The target is a DUF4279 domain-containing protein from Bacillales. Its binding site spans several strands and neighboring loops, mixing charged side chains with aromatic ones.

Target sequence: MEKTNLYSYIVFEGNDDFPLEAVTNRLQVQPTETWKVGERVAPNHPINKKVRFYTAWKYQIEKETMDSDDVLCPLLEVFRDKTHIINELKKELNVNVRLQLVIFIYDGHTPGLFIHPEFAQFAAAINTGLDIDMYAYSYSEPEEF

The starting design is a helical minibinder of 65 residues: MSPRLEVTEEKLKEKGLEELIPLLEYMKKNGYPEEEIYEIFDYIIHNPDRITDADLEKLYKIVYN

Backbone model:
């Protein structure tokens, strides 16, 4: 049975194949996912020859939870002391940096959402907002009465 | 169509990028994973100053070829 779940991420992204290891080494944080423009999306797929459209360095936290703190607070803890480095990388690499919260709502179980002042201060310090996407999915059981 | 892709199409309309909706629907019909479709269009939607006509032409070639 599908249940309400959330993920958050920070992403460094751009059209060019900027050096992903520079982001990792400067931040001292391992990404959860990366890709480079021009790399095969499915390198072992015999038919799918499609390539990545852009370059990205992503750190993502995903949890089955009814509380946005469970994904936003851990993200903040990793990056809160790195705003200077993030801003240097944005300029040096000519990349955009974004913060995202994605909410998958099942069976009408709508989670709590609170943006702590410290998170808002972090987002402002790197000159970005928190983009929040909420997706309401169908109920798992039919409505009879 | 899933709520995620429906919201993505709505965002394309709001940003004046409705000409890309046929591309999104083609990708869905041709077996692209939903997350991959979302990520491509989310990048375009949030990076309008970085995306040129030449960049979109590259995307069309990737998807239609």
């Amino acid at each position: 049975m599908e249940k309400t779940n959330l993920y958050s991420y920070i992403v460094f992204e751009g059209n060019d194949d900027f050096p992903l290891e520079a982001v990792t080494n400067r931040l001292q944080v391992q990404p959860t996912e990366t890709w480079k423009v021009g790399e095969r999306v499915a390198p072992n797929h015999p038919i799918n020859k499609k390539v990545r459209f852009y370059t990205a360095w992503k750190y993502q936290i995903e949890k089955e939870t009814m509380d946005s703190d469970d994904v936003l607070c851990p993200l903040l803890e990793v990056f809160r002391d790195k705003t200077h480095i993030i801003n240097e990388l944005k300029k040096e690499l000519n990349v955009n940096v974004r913060l995202q919260l994605v909410i998958f709502i099942y069976d009408g179980h709508t989670p709590g959402l609170f943006i702590h002042p410290e998170f808002a201060q972090f987002a402002a310090a790197i000159n970005t907002g928190l983009d929040i996407d909420m997706y309401a999915y169908s109920y798992s059981e039919p409505e009879e009465f | 169509m899933s709520p995620r892709l429906e919201v993505t199409e709505e965002k394309l309309k709001e940003k004046g990028l409705e000409e890309l909706i046929p591309l999104l629907e083609y990708m869905k019909k041709n077996g692209y994973p939903e997350e991959e479709i979302y990520e491509i269009f989310d990048y375009i939607i949030h990076n309008p100053d970085r995306i040129t006509d030449a960049d979109l032409e590259k995307l069309y070639k990737i998807v239609y070829n």

All structures and binding outcomes here are computed, so experiments might tell a different story.

## Y38W, D42T and Y43F

What happens when the binder's third helix takes Y38W, D42T and Y43F together? The variant is a far poorer predicted binder than the start and cannot be placed reliably on the target. Originally, Y38 hydrogen-bonds to target D133, D42 forms a salt bridge with target R98, and Y43 hydrogen-bonds to target N15. Removing these polar groups together may cost too much, and the start remains the current lead.

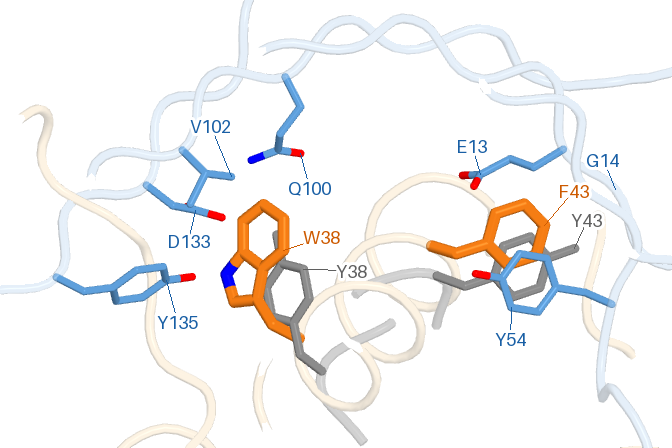
Y43F and Y38W overlaid on the earlier pose, with old side chains gray, new ones orange, and target residues including E13, Y54 and D133 blue. Each close-up shows one of several predicted models, with close polar atoms joined by dashes; some don't hold up in repeat predictions, and the text doesn't count them.

## Y32F and E36Y

How does Y32F, in a loop, fare with E36Y in helix 3? The pair is computed to be favorable and is carried forward. F32 rests against target K50 as the tyrosine did. Where E36 only grazed target V41, Y36 lies against V41 and K50 and hydrogen-bonds to the V51 backbone, so a ring with a polar tip plausibly suits this target loop. Neighboring contacts shift too, with binder I40 reaching target F53.

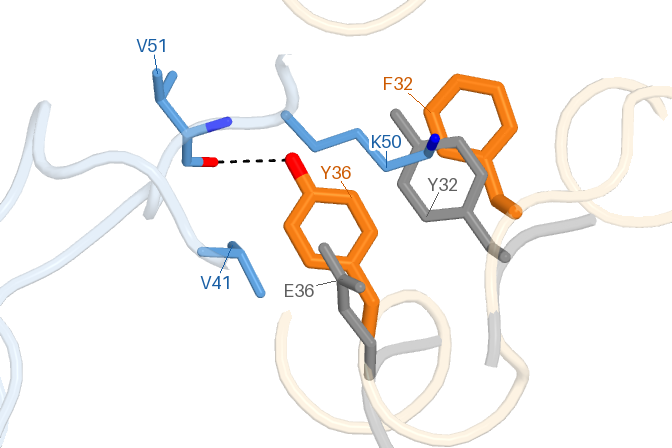
E36Y and Y32F beside target V41, K50 and V51.

## E39Q and K58R

What about E39Q in helix 3 with K58R in helix 4? Together they are predicted to stabilize the complex, and both join the current lead. Q39 stays against target W35, trades a salt bridge to target R52 for a hydrogen bond, and adds a backbone hydrogen bond with target Y54. Binder K58 had no steady partner, whereas R58 lies against target F53 and bonds to its backbone. Either substitution could supply the gain.

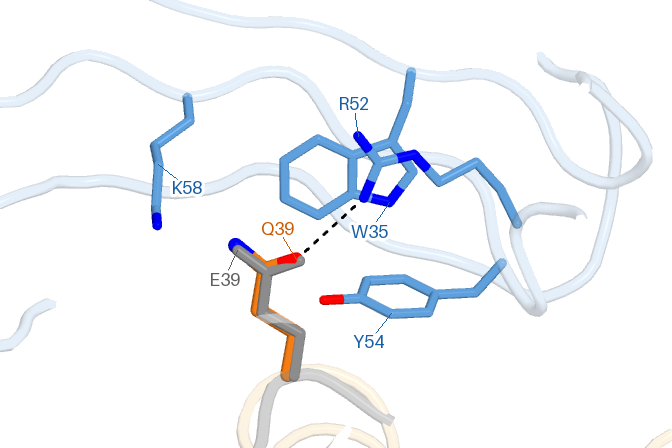
E39Q among target W35, R52, Y54 and K58.

## D42K and D55W

How do two aspartate replacements, D42K in helix 3 and D55W in helix 4, compare? This variant scores far below the current lead, with no dependable binding pose. D42 paired with target R98, and D55 hydrogen-bonded to target N15. Lysine might seem suited to the target's nearby D131 and D133, but R98 may repel it. The bulky tryptophan could also be responsible.

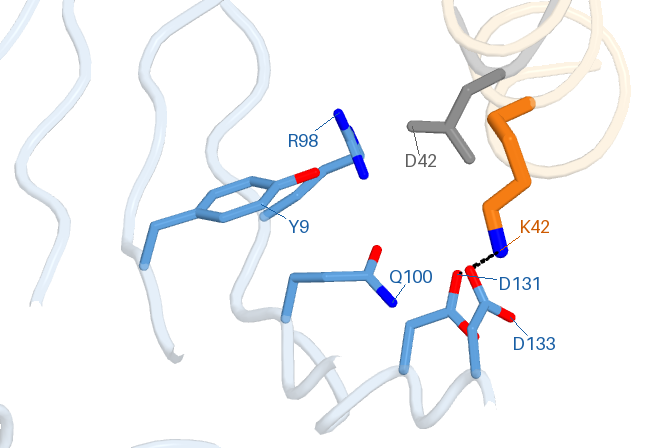
D42K near target R98, D131 and D133.

## D42E, R50V and D55A

What if D42E keeps the charge, alongside D55A and the loop substitution R50V? The result is expected to be a much weaker binder. E42 loses the salt bridge to target R98 while remaining near the target's acidic D131 and D133. V50 drops arginine's bonds to the target backbone at N94 and V95, and A55 exchanges a bond to target N15 for contact with F53. Charge alone evidently does not secure the bridge, though all these losses may contribute.

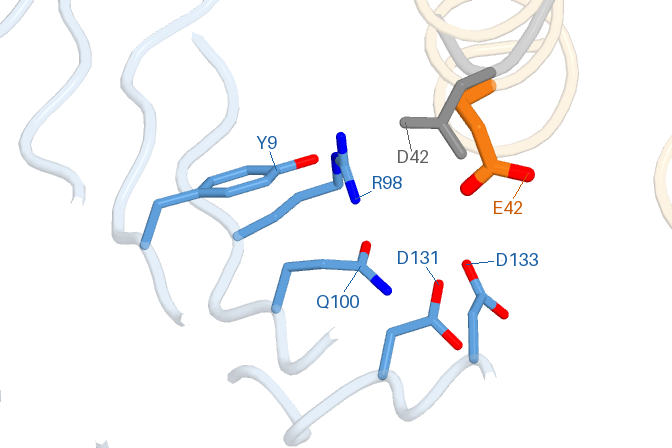
D42E with target R98, D131 and D133.

## R4F and I51W

How do the aromatic substitutions R4F, in helix 1, and I51W, in a loop, perform? They are computed to be unfavorable. F4 still touches target F104 and Y135 but lacks arginine's hydrogen bond to target Y7. I51 sat against target F53, whereas W51 finds no steady contact, perhaps because it is too large for that spot.

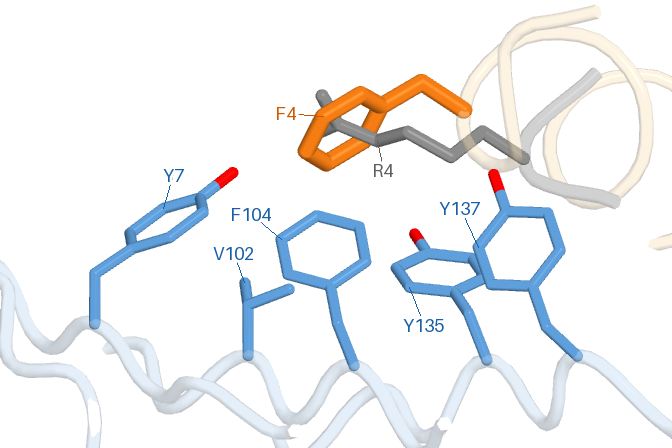
R4F beside target Y7, F104 and Y135.

## K11Y and R58T

What follows from K11Y in helix 1 and R58T in helix 4? The pair is predicted to destabilize the complex severely, leaving the binder's placement uncertain. K11 formed a salt bridge with target D133, which neutral tyrosine cannot reproduce. Threonine is probably too short to reach target F53 as R58 did.

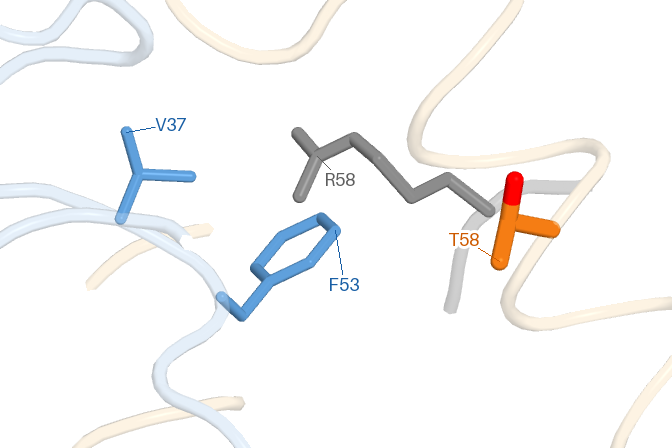
R58T overlaid on the earlier pose, near target V37 and F53.

## Y38F and I62K

Where do Y38F in helix 3 and I62K in helix 4 leave the design? It becomes a poorer predicted binder. Position 38 only brushes the target with either ring. I62 touched target V51 and F53, but K62 keeps just V51, and binder R58 also lets go of F53. Thinner coverage of that aromatic side chain is a likely cause.

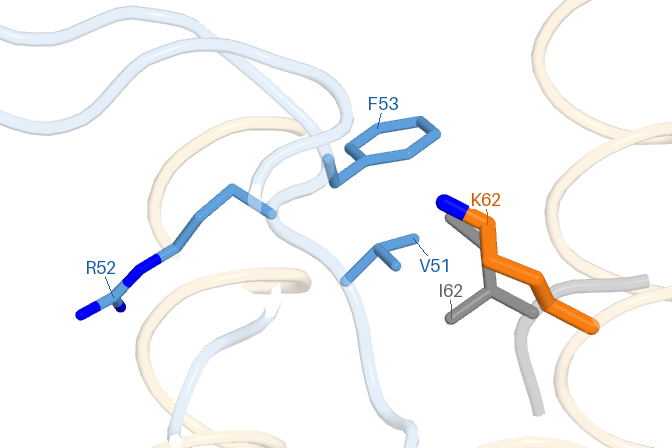
I62K next to target V51, R52 and F53.

## R4M, N47D and R50D

What does R4M in helix 1 do in combination with the loop substitutions N47D and R50D? The variant scores far below the current lead, and its pose is unreliable. R4 hydrogen-bonded to target Y7, N47 to target E13 and N96, and R50 to the target backbone at N94 and V95. Aspartate side chains normally cannot donate hydrogen bonds, and D47 may also be repelled by target E13.

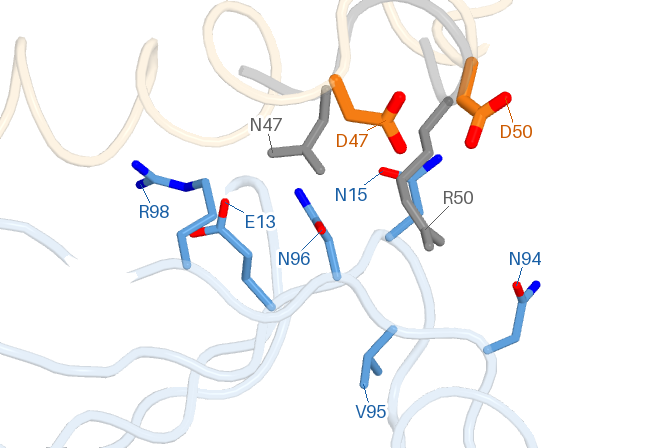
R50D and N47D overlaid on the earlier pose, near target E13, N94, V95 and N96.

## P3Y and Y43T

How does adding a ring to helix 1 with P3Y weigh against removing one from helix 3 with Y43T? The exchange is computed to be strongly unfavorable, and no trustworthy pose emerges. P3 rested on target Y135 and Y137, while Y43 nestled among target E13, G14, F53 and Y54. Threonine probably leaves much of that space empty, although P3Y may share the blame.

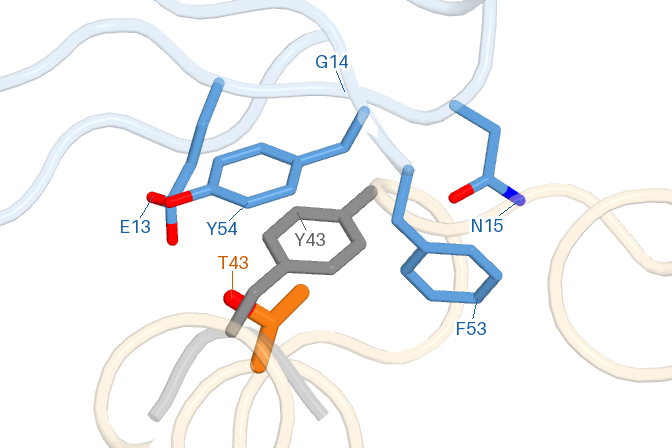
Y43T overlaid on the earlier pose, among target E13, G14, N15, F53 and Y54.

## Y36F and Y43R

And if helix 3 receives Y36F and Y43R? This is a far poorer predicted binder, again without a settled placement. Y36F removes the hydroxyl that bonded to the backbone of target V51. Arginine at 43 offers length and hydrogen-bond donors, but may be a bad substitute for a ring beside target F53 and Y54.

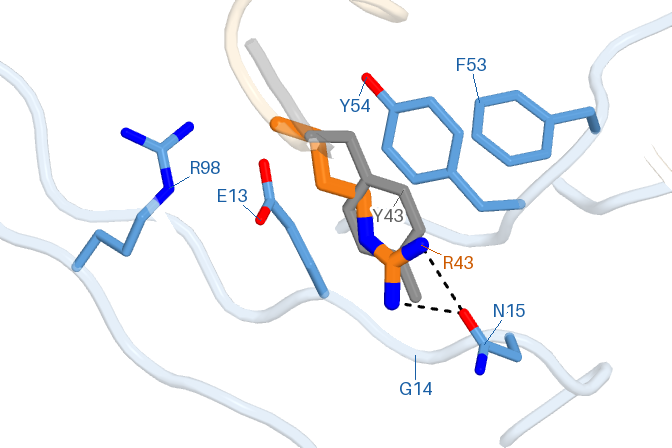
Y43R with target E13, G14, N15, F53 and Y54.

## R4V, V7S and P33E

What comes of R4V and V7S in helix 1, plus P33E in a loop? The variant scores above the current lead and takes its place. V4 and S7 both still touch target Y135, but arginine's contacts with target Y7 and F104 disappear. E33 merely skims target K50, where proline sat against it. These contacts do not explain the improvement.

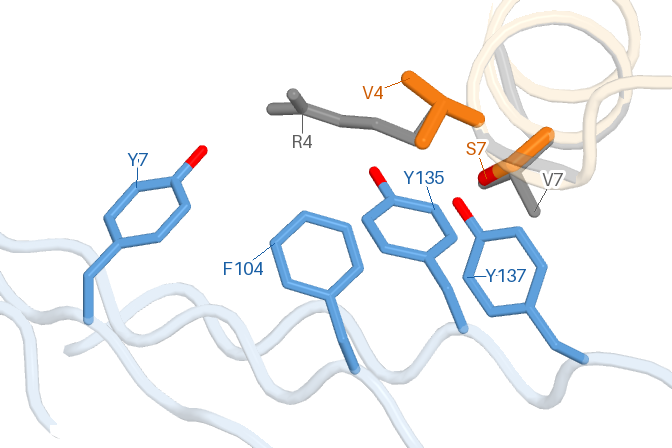
R4V and V7S near target Y7, F104, Y135 and Y137.

## V4R and Y43F

How does the reversal V4R fare when paired with Y43F? It scores about level with the current lead, which stays. R4 recovers its contacts with target Y7 and F104. F43 loses the hydrogen bonds to target N15 but keeps the ring's packing, while binder I51 slips off target F53. The ring at 43 thus seems to matter more than its hydroxyl, although the two substitutions could offset each other.

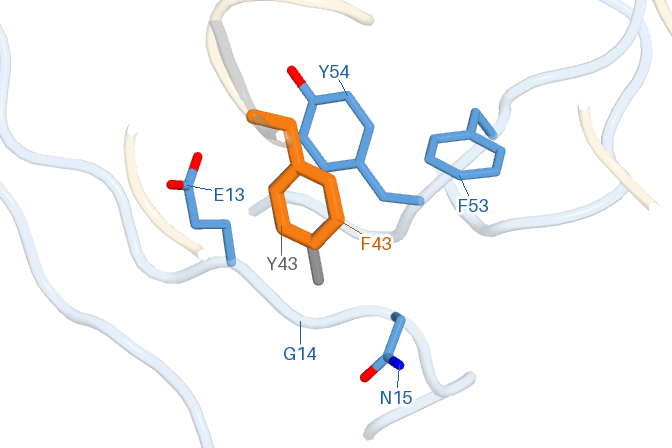
Y43F amid target E13, G14, N15, F53 and Y54.

## R50D and R58W

What is the effect of replacing two arginines, through R50D in the loop and R58W in helix 4? The design is expected to be a much weaker binder, with no convincing pose. Both arginines bonded to the target backbone, R50 at N94 and V95 and R58 at F53. Their long, hydrogen-donating side chains may be hard to replace. Both variants containing R50D fare badly, but neither isolates it.

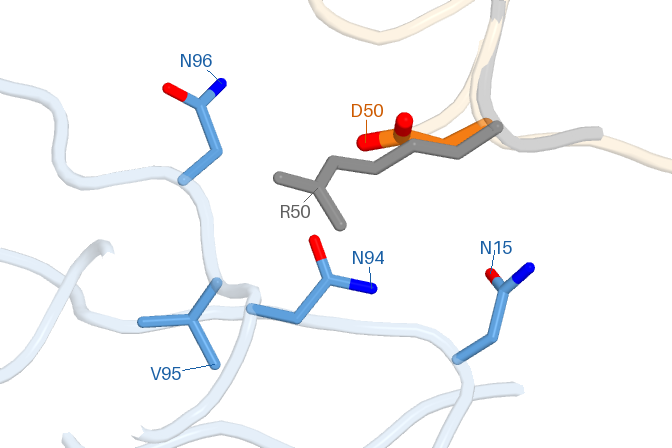
R50D overlaid on the earlier pose, beside target N15, N94, V95 and N96.

## V4R, Y43F and I51V

What happens when the loop substitution I51V accompanies V4R and Y43F? The set is computed to be roughly neutral, so the current lead stands. R4 again reaches target Y7 and F104, and F43 packs without tyrosine's hydrogen bonds. V51 has only a glancing contact with target F53, but binder D55 now touches that ring. Since V4R and Y43F alone also score about level, shortening I51 appears to cost little here.

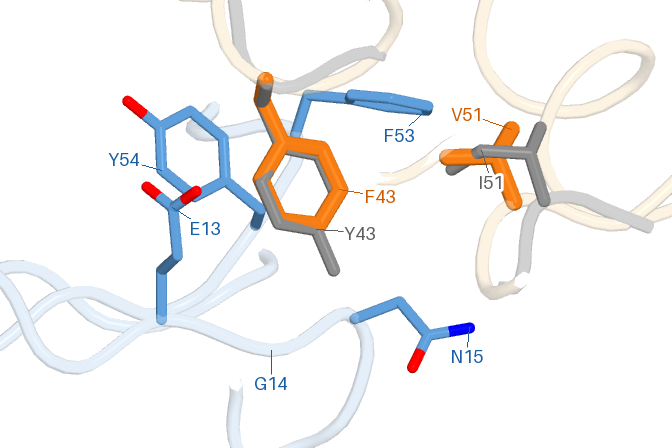
Y43F and I51V with target E13, G14, N15, F53 and Y54.

## Q39M and I62F

How do Q39M in helix 3 and I62F in helix 4 turn out? They are predicted to destabilize the complex. M39 stays against target W35 but loses glutamine's hydrogen bond to target R52. Position 62 shifts from target V51 to K49 and K50, and binder R58 loses its hold on target F53. That hold also vanishes in the variant containing I62K, hinting that isoleucine helps seat helix 4.

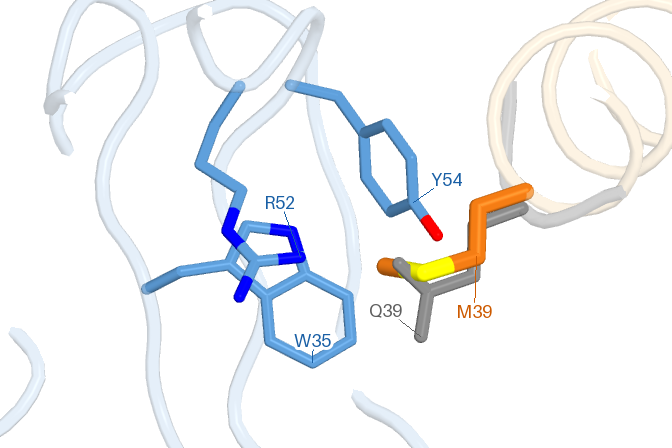
Q39M beside target W35, R52 and Y54.

## What this target wants

The best design carries R4V, V7S, Y32F, P33E, E36Y, E39Q and K58R. It is a far better predicted binder than the start, with a confidently modelled interface.

Its sequence: MSPVLESTEEKLKEKGLEELIPLLEYMKKNGFEEEYIYQIFDYIIHNPDRITDADLERLYKIVYN

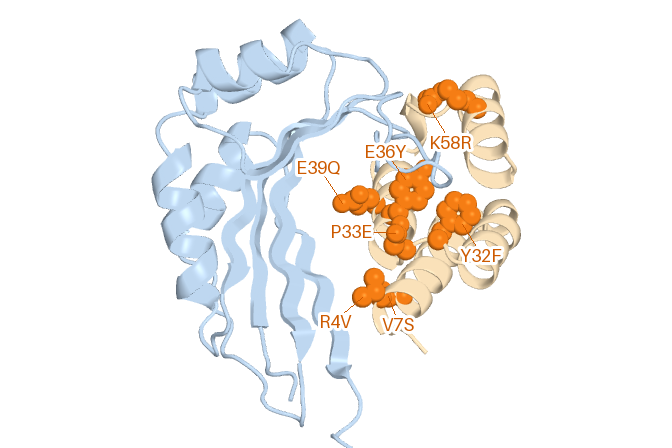
The whole final complex, with the target pale blue, the binder pale orange, and side chains that differ from the start as orange spheres.

The predictions favor a binder that surrounds target F53, using an aromatic ring at position 43 and the aliphatic side chains I40, I44, I51 and L59, with I62 against neighboring target V51. Phenylalanine at 43 and valine at 51 appear tolerated. Nearby, the favored design sets F32 and Y36 against target K50, and Q39 against target W35 and R52.

Around this patch, the predictions favor well-matched polar partners: binder D42 for target R98, K11 for target D133, H46 for target D131, N47 for target E13 and N96, and D55 for target N15. Arginines at binder positions 50 and 58 reach the target backbone, while small side chains seem sufficient at 4 and 7.

Because the substitutions come in groups, the warnings are inferences. The predictions disfavor variants that remove the ring at 43, replace D42, K11 or R58, put acids at 47 and 50, or introduce tryptophan at 51 or lysine or phenylalanine at 62.